The target is glucose-1-phosphate adenylyltransferase from Chloroflexota, and the sequence used may represent a single domain of the enzyme. The site is a surface of strands and loops that mixes aliphatic side chains with polar groups. The binder is a nanobody, numbered sequentially along its chain rather than by an antibody scheme.

Target sequence: MQLTNAADLLALNRHYLTTGGDTPQLAPRTVGQHTHLITPLRIEEGTTIGPGCVIGPRVYIERNCRIGADVLIKDAVILRDTVIEDGKQVVGEVVS

Starting nanobody: EVQLVESGGGLVQAGGSLRLSCVASGITIRSRRMAWYRQPPGNERDWVATILGDVTVEADSVKGRFTVSRDNAKNTLYLQMNSLEPEDTATYYCWDRKSDIWGQGTLVTVSS

This is the structural model for those sequences.
């Protein structure tokens, strides 16, 4: 399968997460206080997540990302090695 | 001073609906990150739903049944609760992230 744009990645993400059931696959290195995780959701290892975040549903965060404080992520794919700054809102996007 | 006042709680039978209100003063709620939490009897406060701008997210336990919204003209945050279950029995609080201020809470009791 060749993925040529963000819309293709978002569609694949939704399909993959929904066909894999509602069981979260969560391997983040750290998760800050008062952060809420909503299924379906996948977070690969090495990723750090700050306090006060709301993450999900339909979110895939690849390895080694750094998610700041007070971040909202919904319907999104965060590609590996990405930094999301404090207070950001990521909705319906692929971020790298 | 920031104040949040919840209302709309009460006794309702399982399967029923309630709409909670949280009237804010001292802040303008437009675009703010606000949330509903609930505290079941004898338990810790659990997150229910968050609104930030026009984006809403609900906890898995209430997804599809509860909807958070706001009316900027009335400076009021709402929680529409449908298909209520006894496990939804709790005191419901609204919360403003920036000020870290909580309302006094409104009790919802769902009978079986």
């Amino acid at each position: 399968m060749q993925l040529t744009n963000a819309a293709d990645l978002l569609a694949l993400n939704r399909h993959y997460l929904t066909t894999g059931g509602d069981t979260p696959q969560l391997a983040p290195r750290t998760v800050g206080q008062h952060t809420h995780l909503i299924t379906p959701l996948r977070i690969e290892e090495g990723t750090t997540i700050g306090p006060g975040c709301v993450i999900g549903p339909r979110v895939y965060i690849e390895r080694n990302c750094r998610i700041g404080a007070d971040v909202l992520i919904k319907d999104a794919v965060i590609l590996r090695d990405t930094v999301i700054e404090d207070g950001k809102q990521v909705v319906g996007e692929v971020v790298s | 001073e920031v104040q949040l006042v919840e209302s709309g709680g009460g006794l309702v039978q399982a399967g029923g609906s309630l709409r909670l209100s949280c009237v804010a003063s001292g802040i303008t709620i437009r675009s703010r990150r606000m949330a509903w939490y609930r505290q079941p009897p004898g338990n810790e406060r659990d997150w229910v739903a968050t609104i930030l701008g026009d984006v809403t997210v609900e906890a898995d336990s209430v997804k599809g049944r509860f909807t958070v919204s706001r009316d900027n003209a009335k400076n009021t945050l709402y929680l529409q609760m449908n298909s209520l279950e006894p496990e939804d029995t709790a005191t419901y609080y609204c919360w403003d992230r920036k000020s870290d201020i909580w309302g006094q809470g409104t009790l919802v009791t769902v009978s079986s």

All structures and outcomes described here come from computational prediction, and none has been measured in an experiment.

In the starting complex, the binder's CDR2 lies against target V54, L72 and their neighbors, while its framework meets target H36, I38 and T39. From CDR1, R33 hydrogen-bonds to the backbone of target G52, and from CDR3, R97 pairs with target D70. Every edit is to the binder, and each variant is built on and compared with the current lead, initially the starting nanobody.

The first variant, L52A, shortens a CDR2 leucine that rests against target L72 and Q89. Predicted affinity increases greatly, and this becomes the current lead. The alanine only grazes those residues, and binder T50 and V55 loosen their contacts with target V54 and L72, respectively. These losses do not explain the gain.

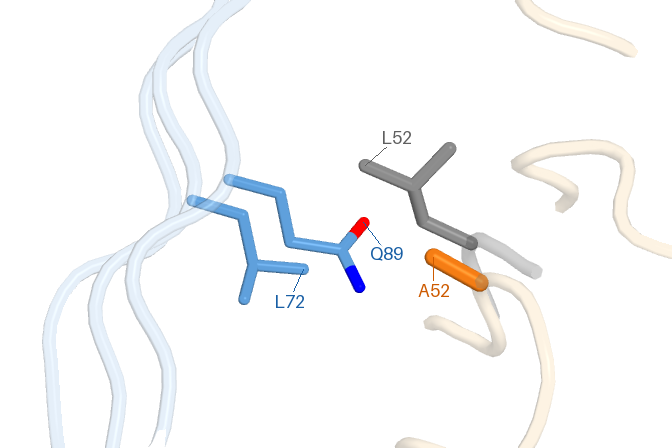
L52A beside target L72 and Q89, with the old side chain in gray, the new one in orange and target residues in blue. Dashes in these pictures mark polar contacts in a single prediction; a bond that most other predictions lack is treated as absent in the text.

T50S removes a methyl group from a CDR2 threonine that now only brushes target V54 and L72. The edit is predicted to be severely damaging. The model cannot place the variant on the target with confidence, which suggests that threonine matters more than its light contacts imply, perhaps by supporting the shape of CDR2.

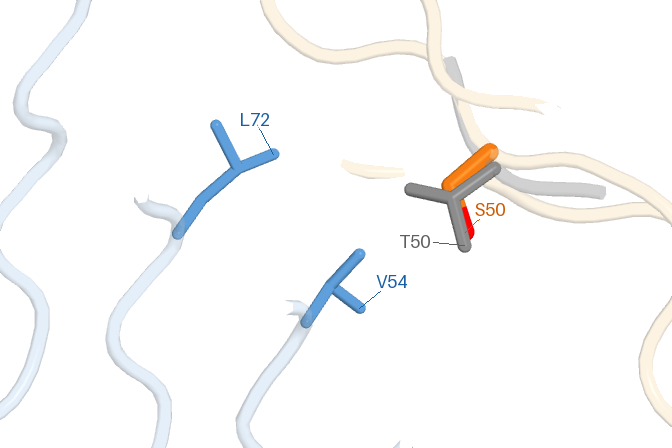
T50S with target V54 and L72.

E58Y puts an aromatic ring in place of a CDR2 glutamate at the fringe of target I38. This variant is less likely to bind, by the model. Tyrosine makes no closer contact, while binder D60 loses its packing on target I38 and its hydrogen bond to the backbone of target T39. The cost may come from disturbing this neighbor.

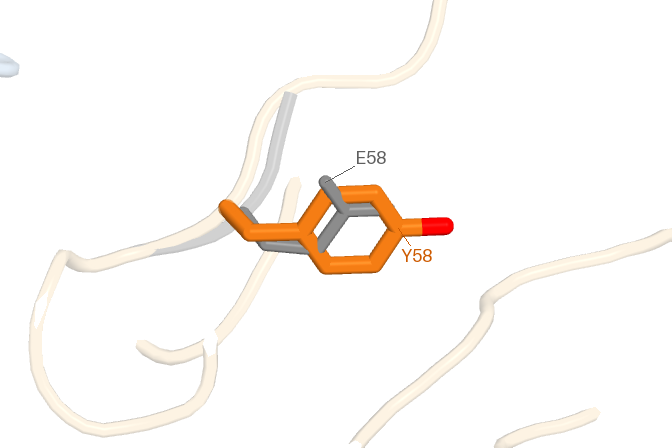
E58Y, with no target residue close enough to be drawn.

T50W introduces a bulky indole where the CDR2 threonine skims target V54 and L72. It is expected to reduce affinity sharply. No reliable binding arrangement emerges. With both a smaller and a much larger residue faring poorly, the position seems to need a particular shape.

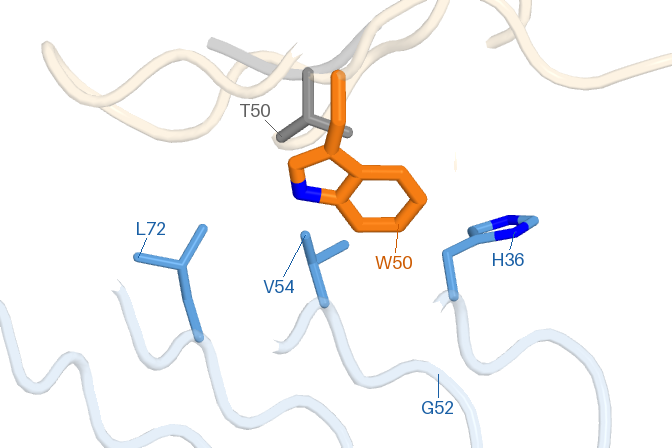
T50W with target H36, G52, V54 and L72.

R33W replaces the CDR1 arginine, which at this stage hydrogen-bonds to the backbone at target G52 and D70. The edit is predicted to be advantageous and joins L52A in the current lead. Tryptophan lies against target V54, D70, V71 and L72, and binder V55 regains contact with target L72. In this setting, covering a largely nonpolar patch appears to be worth more than the arginine's hydrogen bonds.

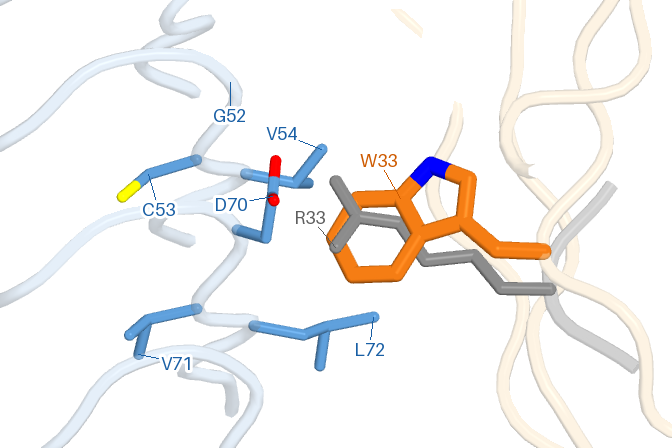
R33W with target G52, C53, V54, D70, V71 and L72.

R97N substitutes a short, neutral amide for the CDR3 arginine, which sits against target D70 and forms a salt bridge with it. Predicted affinity decreases steeply. The model finds no convincing complex, plausibly because asparagine has neither the charge nor the reach to maintain the pairing.

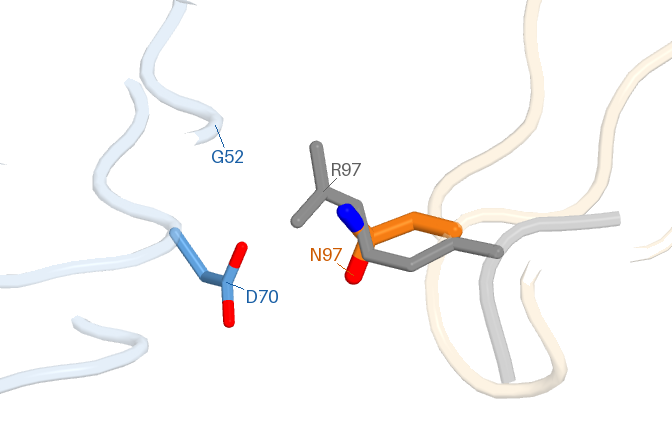
R97N with target G52 and D70.

R97D reverses the charge of the same arginine, the partner of target D70. By the model, the variant is far less likely to bind. Its placement is uncertain, as might be expected when an attractive pair gives way to two carboxylates that would repel each other.

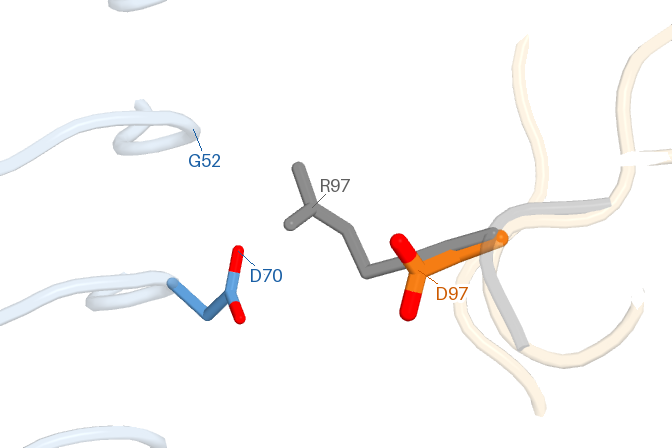
R97D laid onto the earlier design's pose, with target G52 and D70.

R97Y exchanges the arginine bridging to target D70 for a large aromatic residue with a hydroxyl group. The edit is predicted to be very harmful. Again there is no dependable pose, so bulk and a hydrogen-bond donor apparently cannot stand in for the charge.

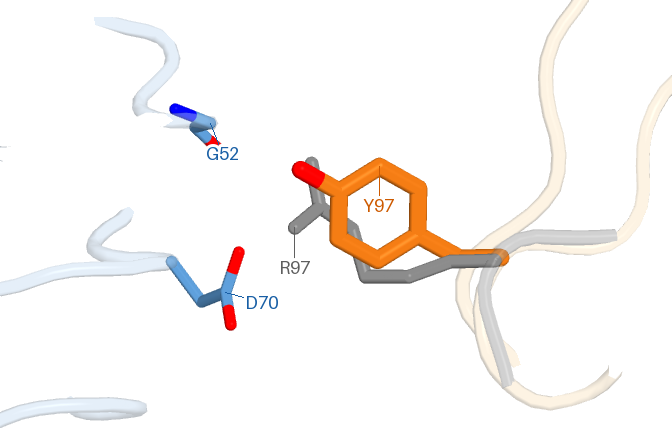
R97Y laid onto the earlier design's pose, with target G52 and D70.

R97K offers target D70 an amine in place of the arginine's guanidinium group. It is expected to enhance affinity and is carried forward with R33W/L52A. Lysine keeps both the packing and the salt bridge, and adds a hydrogen bond to the backbone of target G52. Its compact charged tip may be better able to serve both partners.

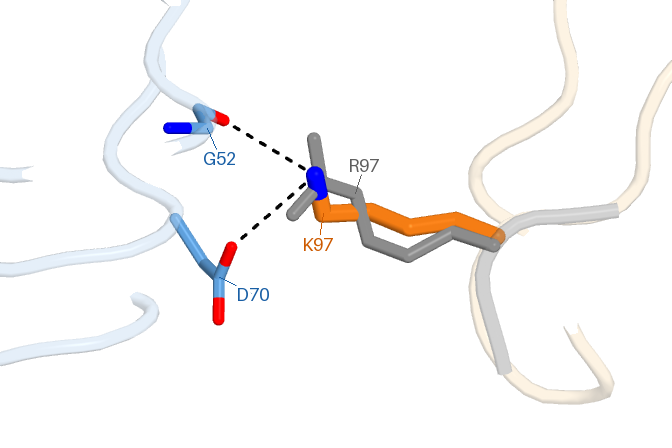
R97K with target G52 and D70.

V57R places a long, charged side chain where a CDR2 valine nestles against target I38 and V54. A large decrease in affinity is predicted. The variant has no well-defined position on the target. Burying a charge against these aliphatic residues is probably costly, and nearby target K74 could add repulsion.

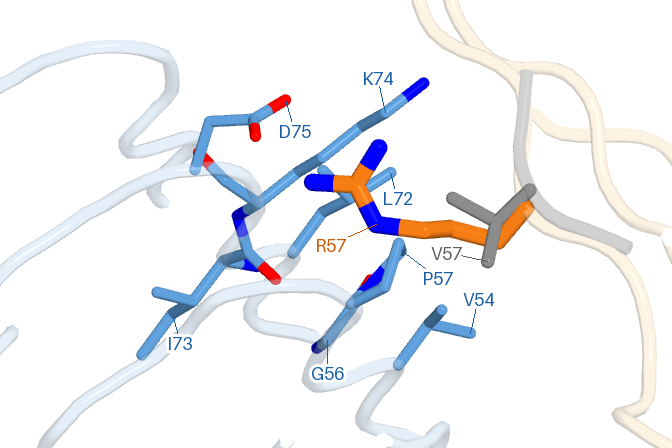
V57R laid onto the earlier design's pose, with target V54, G56, P57, L72, I73, K74 and D75.

A52Y enlarges the CDR2 alanine that lies just within reach of target L72 and Q89. The edit is predicted to be tolerated, with no clear gain, and the current lead keeps alanine. Tyrosine packs against target L72, hydrogen-bonds to the backbone of target G87 and makes a backbone hydrogen bond with target Q89, which binder V55 now also touches. Additional contacts evidently need not improve a design.

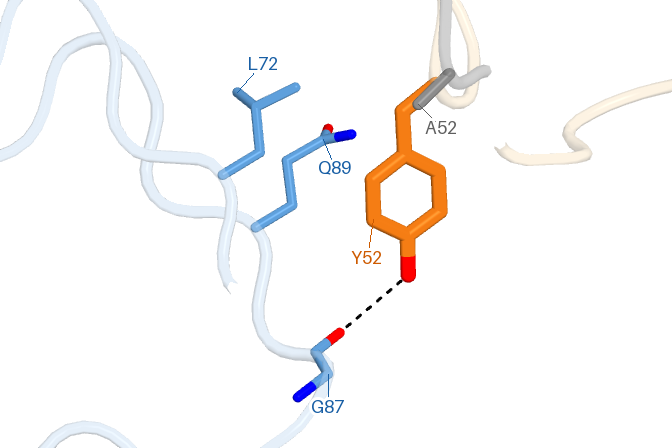
A52Y with target L72, G87 and Q89.

A52R puts a flexible, basic residue in place of that alanine, which has little contact with target L72 and Q89. Predicted affinity is essentially unchanged, so alanine stays. Arginine leans on both residues and hydrogen-bonds to the backbone of target G87, while binder W47 loses contact with target V54. Since tyrosine and arginine both fit, size alone is unlikely to explain why the original leucine fared worse.

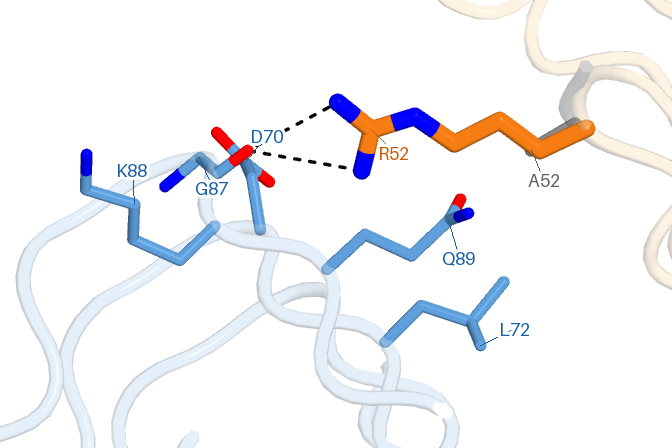
A52R with target D70, L72, G87, K88 and Q89.

K97F replaces the CDR3 lysine, which pairs with target D70 and hydrogen-bonds to the backbone of target G52. The edit is predicted to be highly damaging. No trustworthy complex results. A phenyl ring can supply neither polar interaction, reinforcing the inference that this position needs a positive charge.

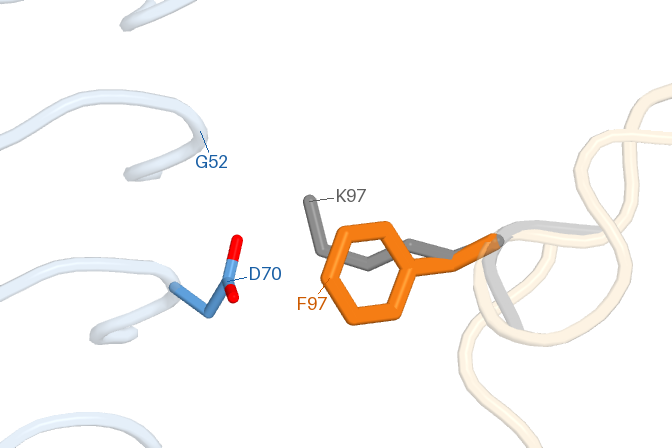
K97F laid onto the earlier design's pose, with target G52 and D70.

V55T swaps a methyl for a hydroxyl on a CDR2 valine that contacts target L72 and V91. It is predicted to be harmless but offers no advantage, and is not kept. Threonine still meets target L72 but no longer packs against target V91, suggesting that the latter contact contributes little.

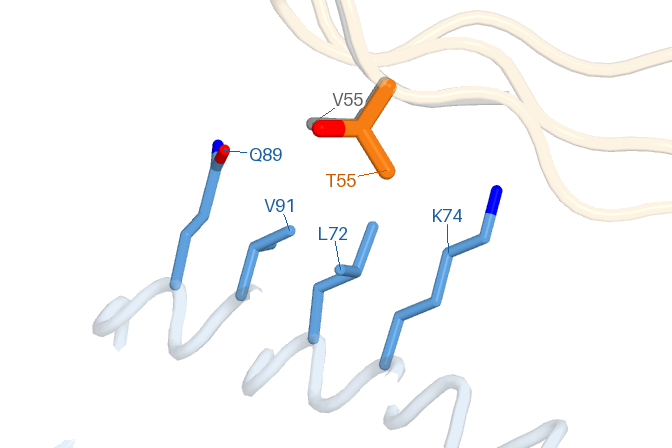
V55T with target L72, K74, Q89 and V91.

V55A trims the same valine, which spans target L72 and V91, to a single methyl group. The variant is about as likely to bind as the current lead, by the model, and valine is retained. Alanine contacts only target L72, and binder Y37 loses its hydrogen bond to target H36. Neither that bond nor branching at position 55 appears essential.

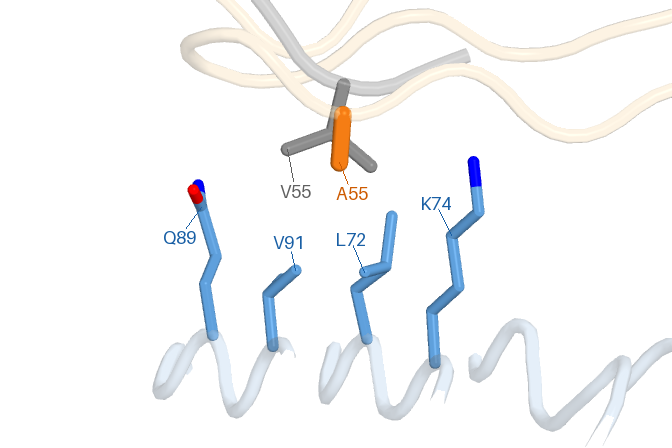
V55A with target L72, K74, Q89 and V91.

T50A removes the hydroxyl and the branch from the CDR2 threonine, which in the current lead is back against target V54. Predicted affinity decreases substantially. Alanine makes no consistent contact with the target. Taken with serine and tryptophan, this points to a need for threonine's compact, branched shape, possibly as much for the binder's own structure as for the interface.

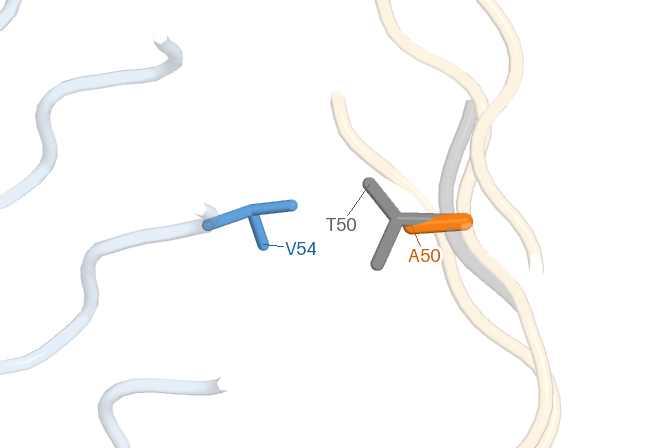
T50A with target V54.

V57Y extends the CDR2 valine resting on target I38 and V54 into an aromatic side chain. The edit is predicted to be helpful and enters the current lead. Tyrosine keeps those contacts, reaches target L72 and K74, and hydrogen-bonds to target Q89. Meanwhile, binder W33 loses contact with target V54 and V71, and binder T50 with target V54. The ring seems to take over coverage of the nonpolar patch without bringing a charge into it.

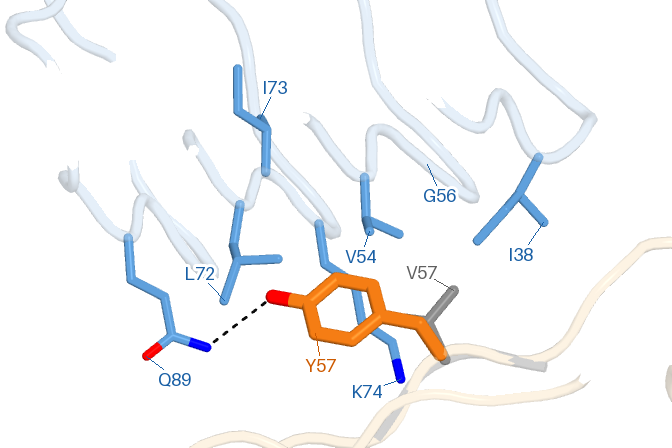
V57Y with target I38, V54, G56, L72, I73, K74 and Q89.

W33R restores the original CDR1 arginine in place of a tryptophan that now lies against target D70 and L72. Little change in affinity is expected, and the current lead keeps tryptophan. Arginine recovers its hydrogen bond to the backbone of target G52 and also touches target L72. Tryptophan's earlier advantage thus seems to depend on context, perhaps fading once binder Y57 covers target V54 and K97 is in place.

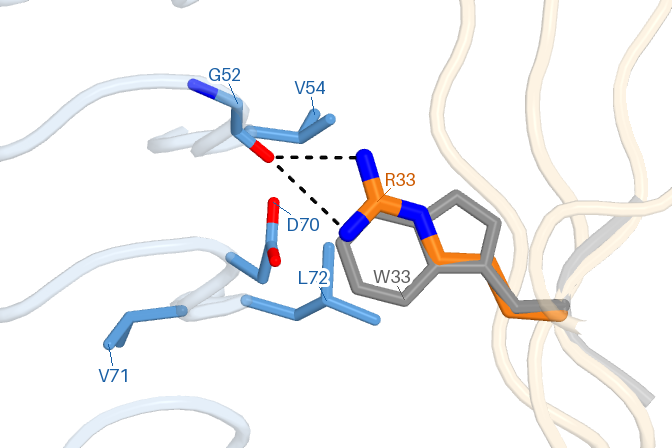
W33R with target G52, V54, D70, V71 and L72.

Y57D substitutes a short acidic residue for the CDR2 tyrosine that covers target I38, V54, L72 and K74 and hydrogen-bonds to target Q89. This is predicted to be strongly harmful. The model cannot settle on a bound arrangement. As with arginine here, the likely problem is a charge facing nonpolar surface, compounded by the loss of the ring.

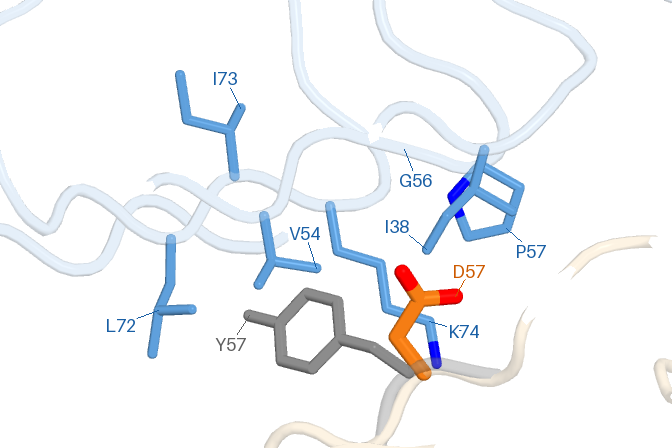
Y57D laid onto the earlier design's pose, with target I38, V54, G56, P57, L72, I73 and K74.

The best design overall is R33W/L52A/V57Y/R97K. It is far more likely to bind than the starting nanobody, by the model, and its interface is predicted with confidence.

Final sequence: EVQLVESGGGLVQAGGSLRLSCVASGITIRSRWMAWYRQPPGNERDWVATIAGDVTYEADSVKGRFTVSRDNAKNTLYLQMNSLEPEDTATYYCWDKKSDIWGQGTLVTVSS

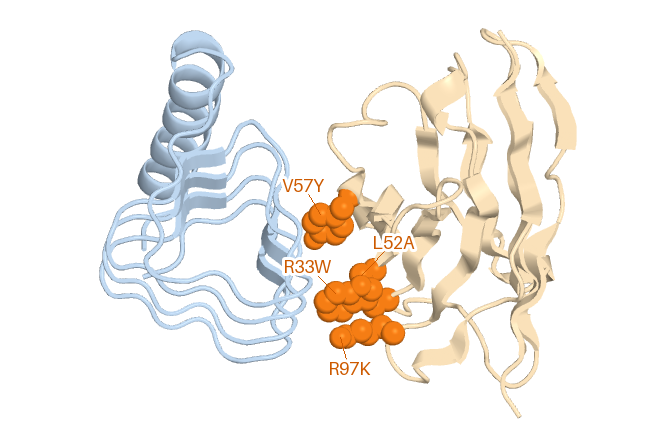
The final complex, with the target in pale blue, the binder in pale orange and the side chains that differ from the start as orange spheres.

Against this target, the predictions favor a binder that covers the nonpolar patch at target I38, V54 and L72 and supplies a positive charge to target D70. Binder position 57 suits an uncharged side chain, best a tyrosine that also reaches target Q89, and charges of either sign are disfavored there. Position 97 calls for a basic residue, with lysine preferred to arginine, and the neutral and acidic alternatives all fare poorly. Position 50 is best left as threonine, even when its direct contacts are faint.

Other binder positions allow more choice. At 33, tryptophan and arginine are comparable once the other edits are present. At 52, alanine, tyrosine and arginine are acceptable and the original leucine is disfavored, while 55 accepts valine, threonine or alanine. The rest of the modelled interface comes from residues that are never edited: binder W47 lies against target H36, I38 and V54, binder T56 makes a backbone hydrogen bond with target K74, and binder D60 and K63 hydrogen-bond to target T39. The predictions favor leaving the surroundings of D60 undisturbed, with glutamate rather than tyrosine at binder position 58.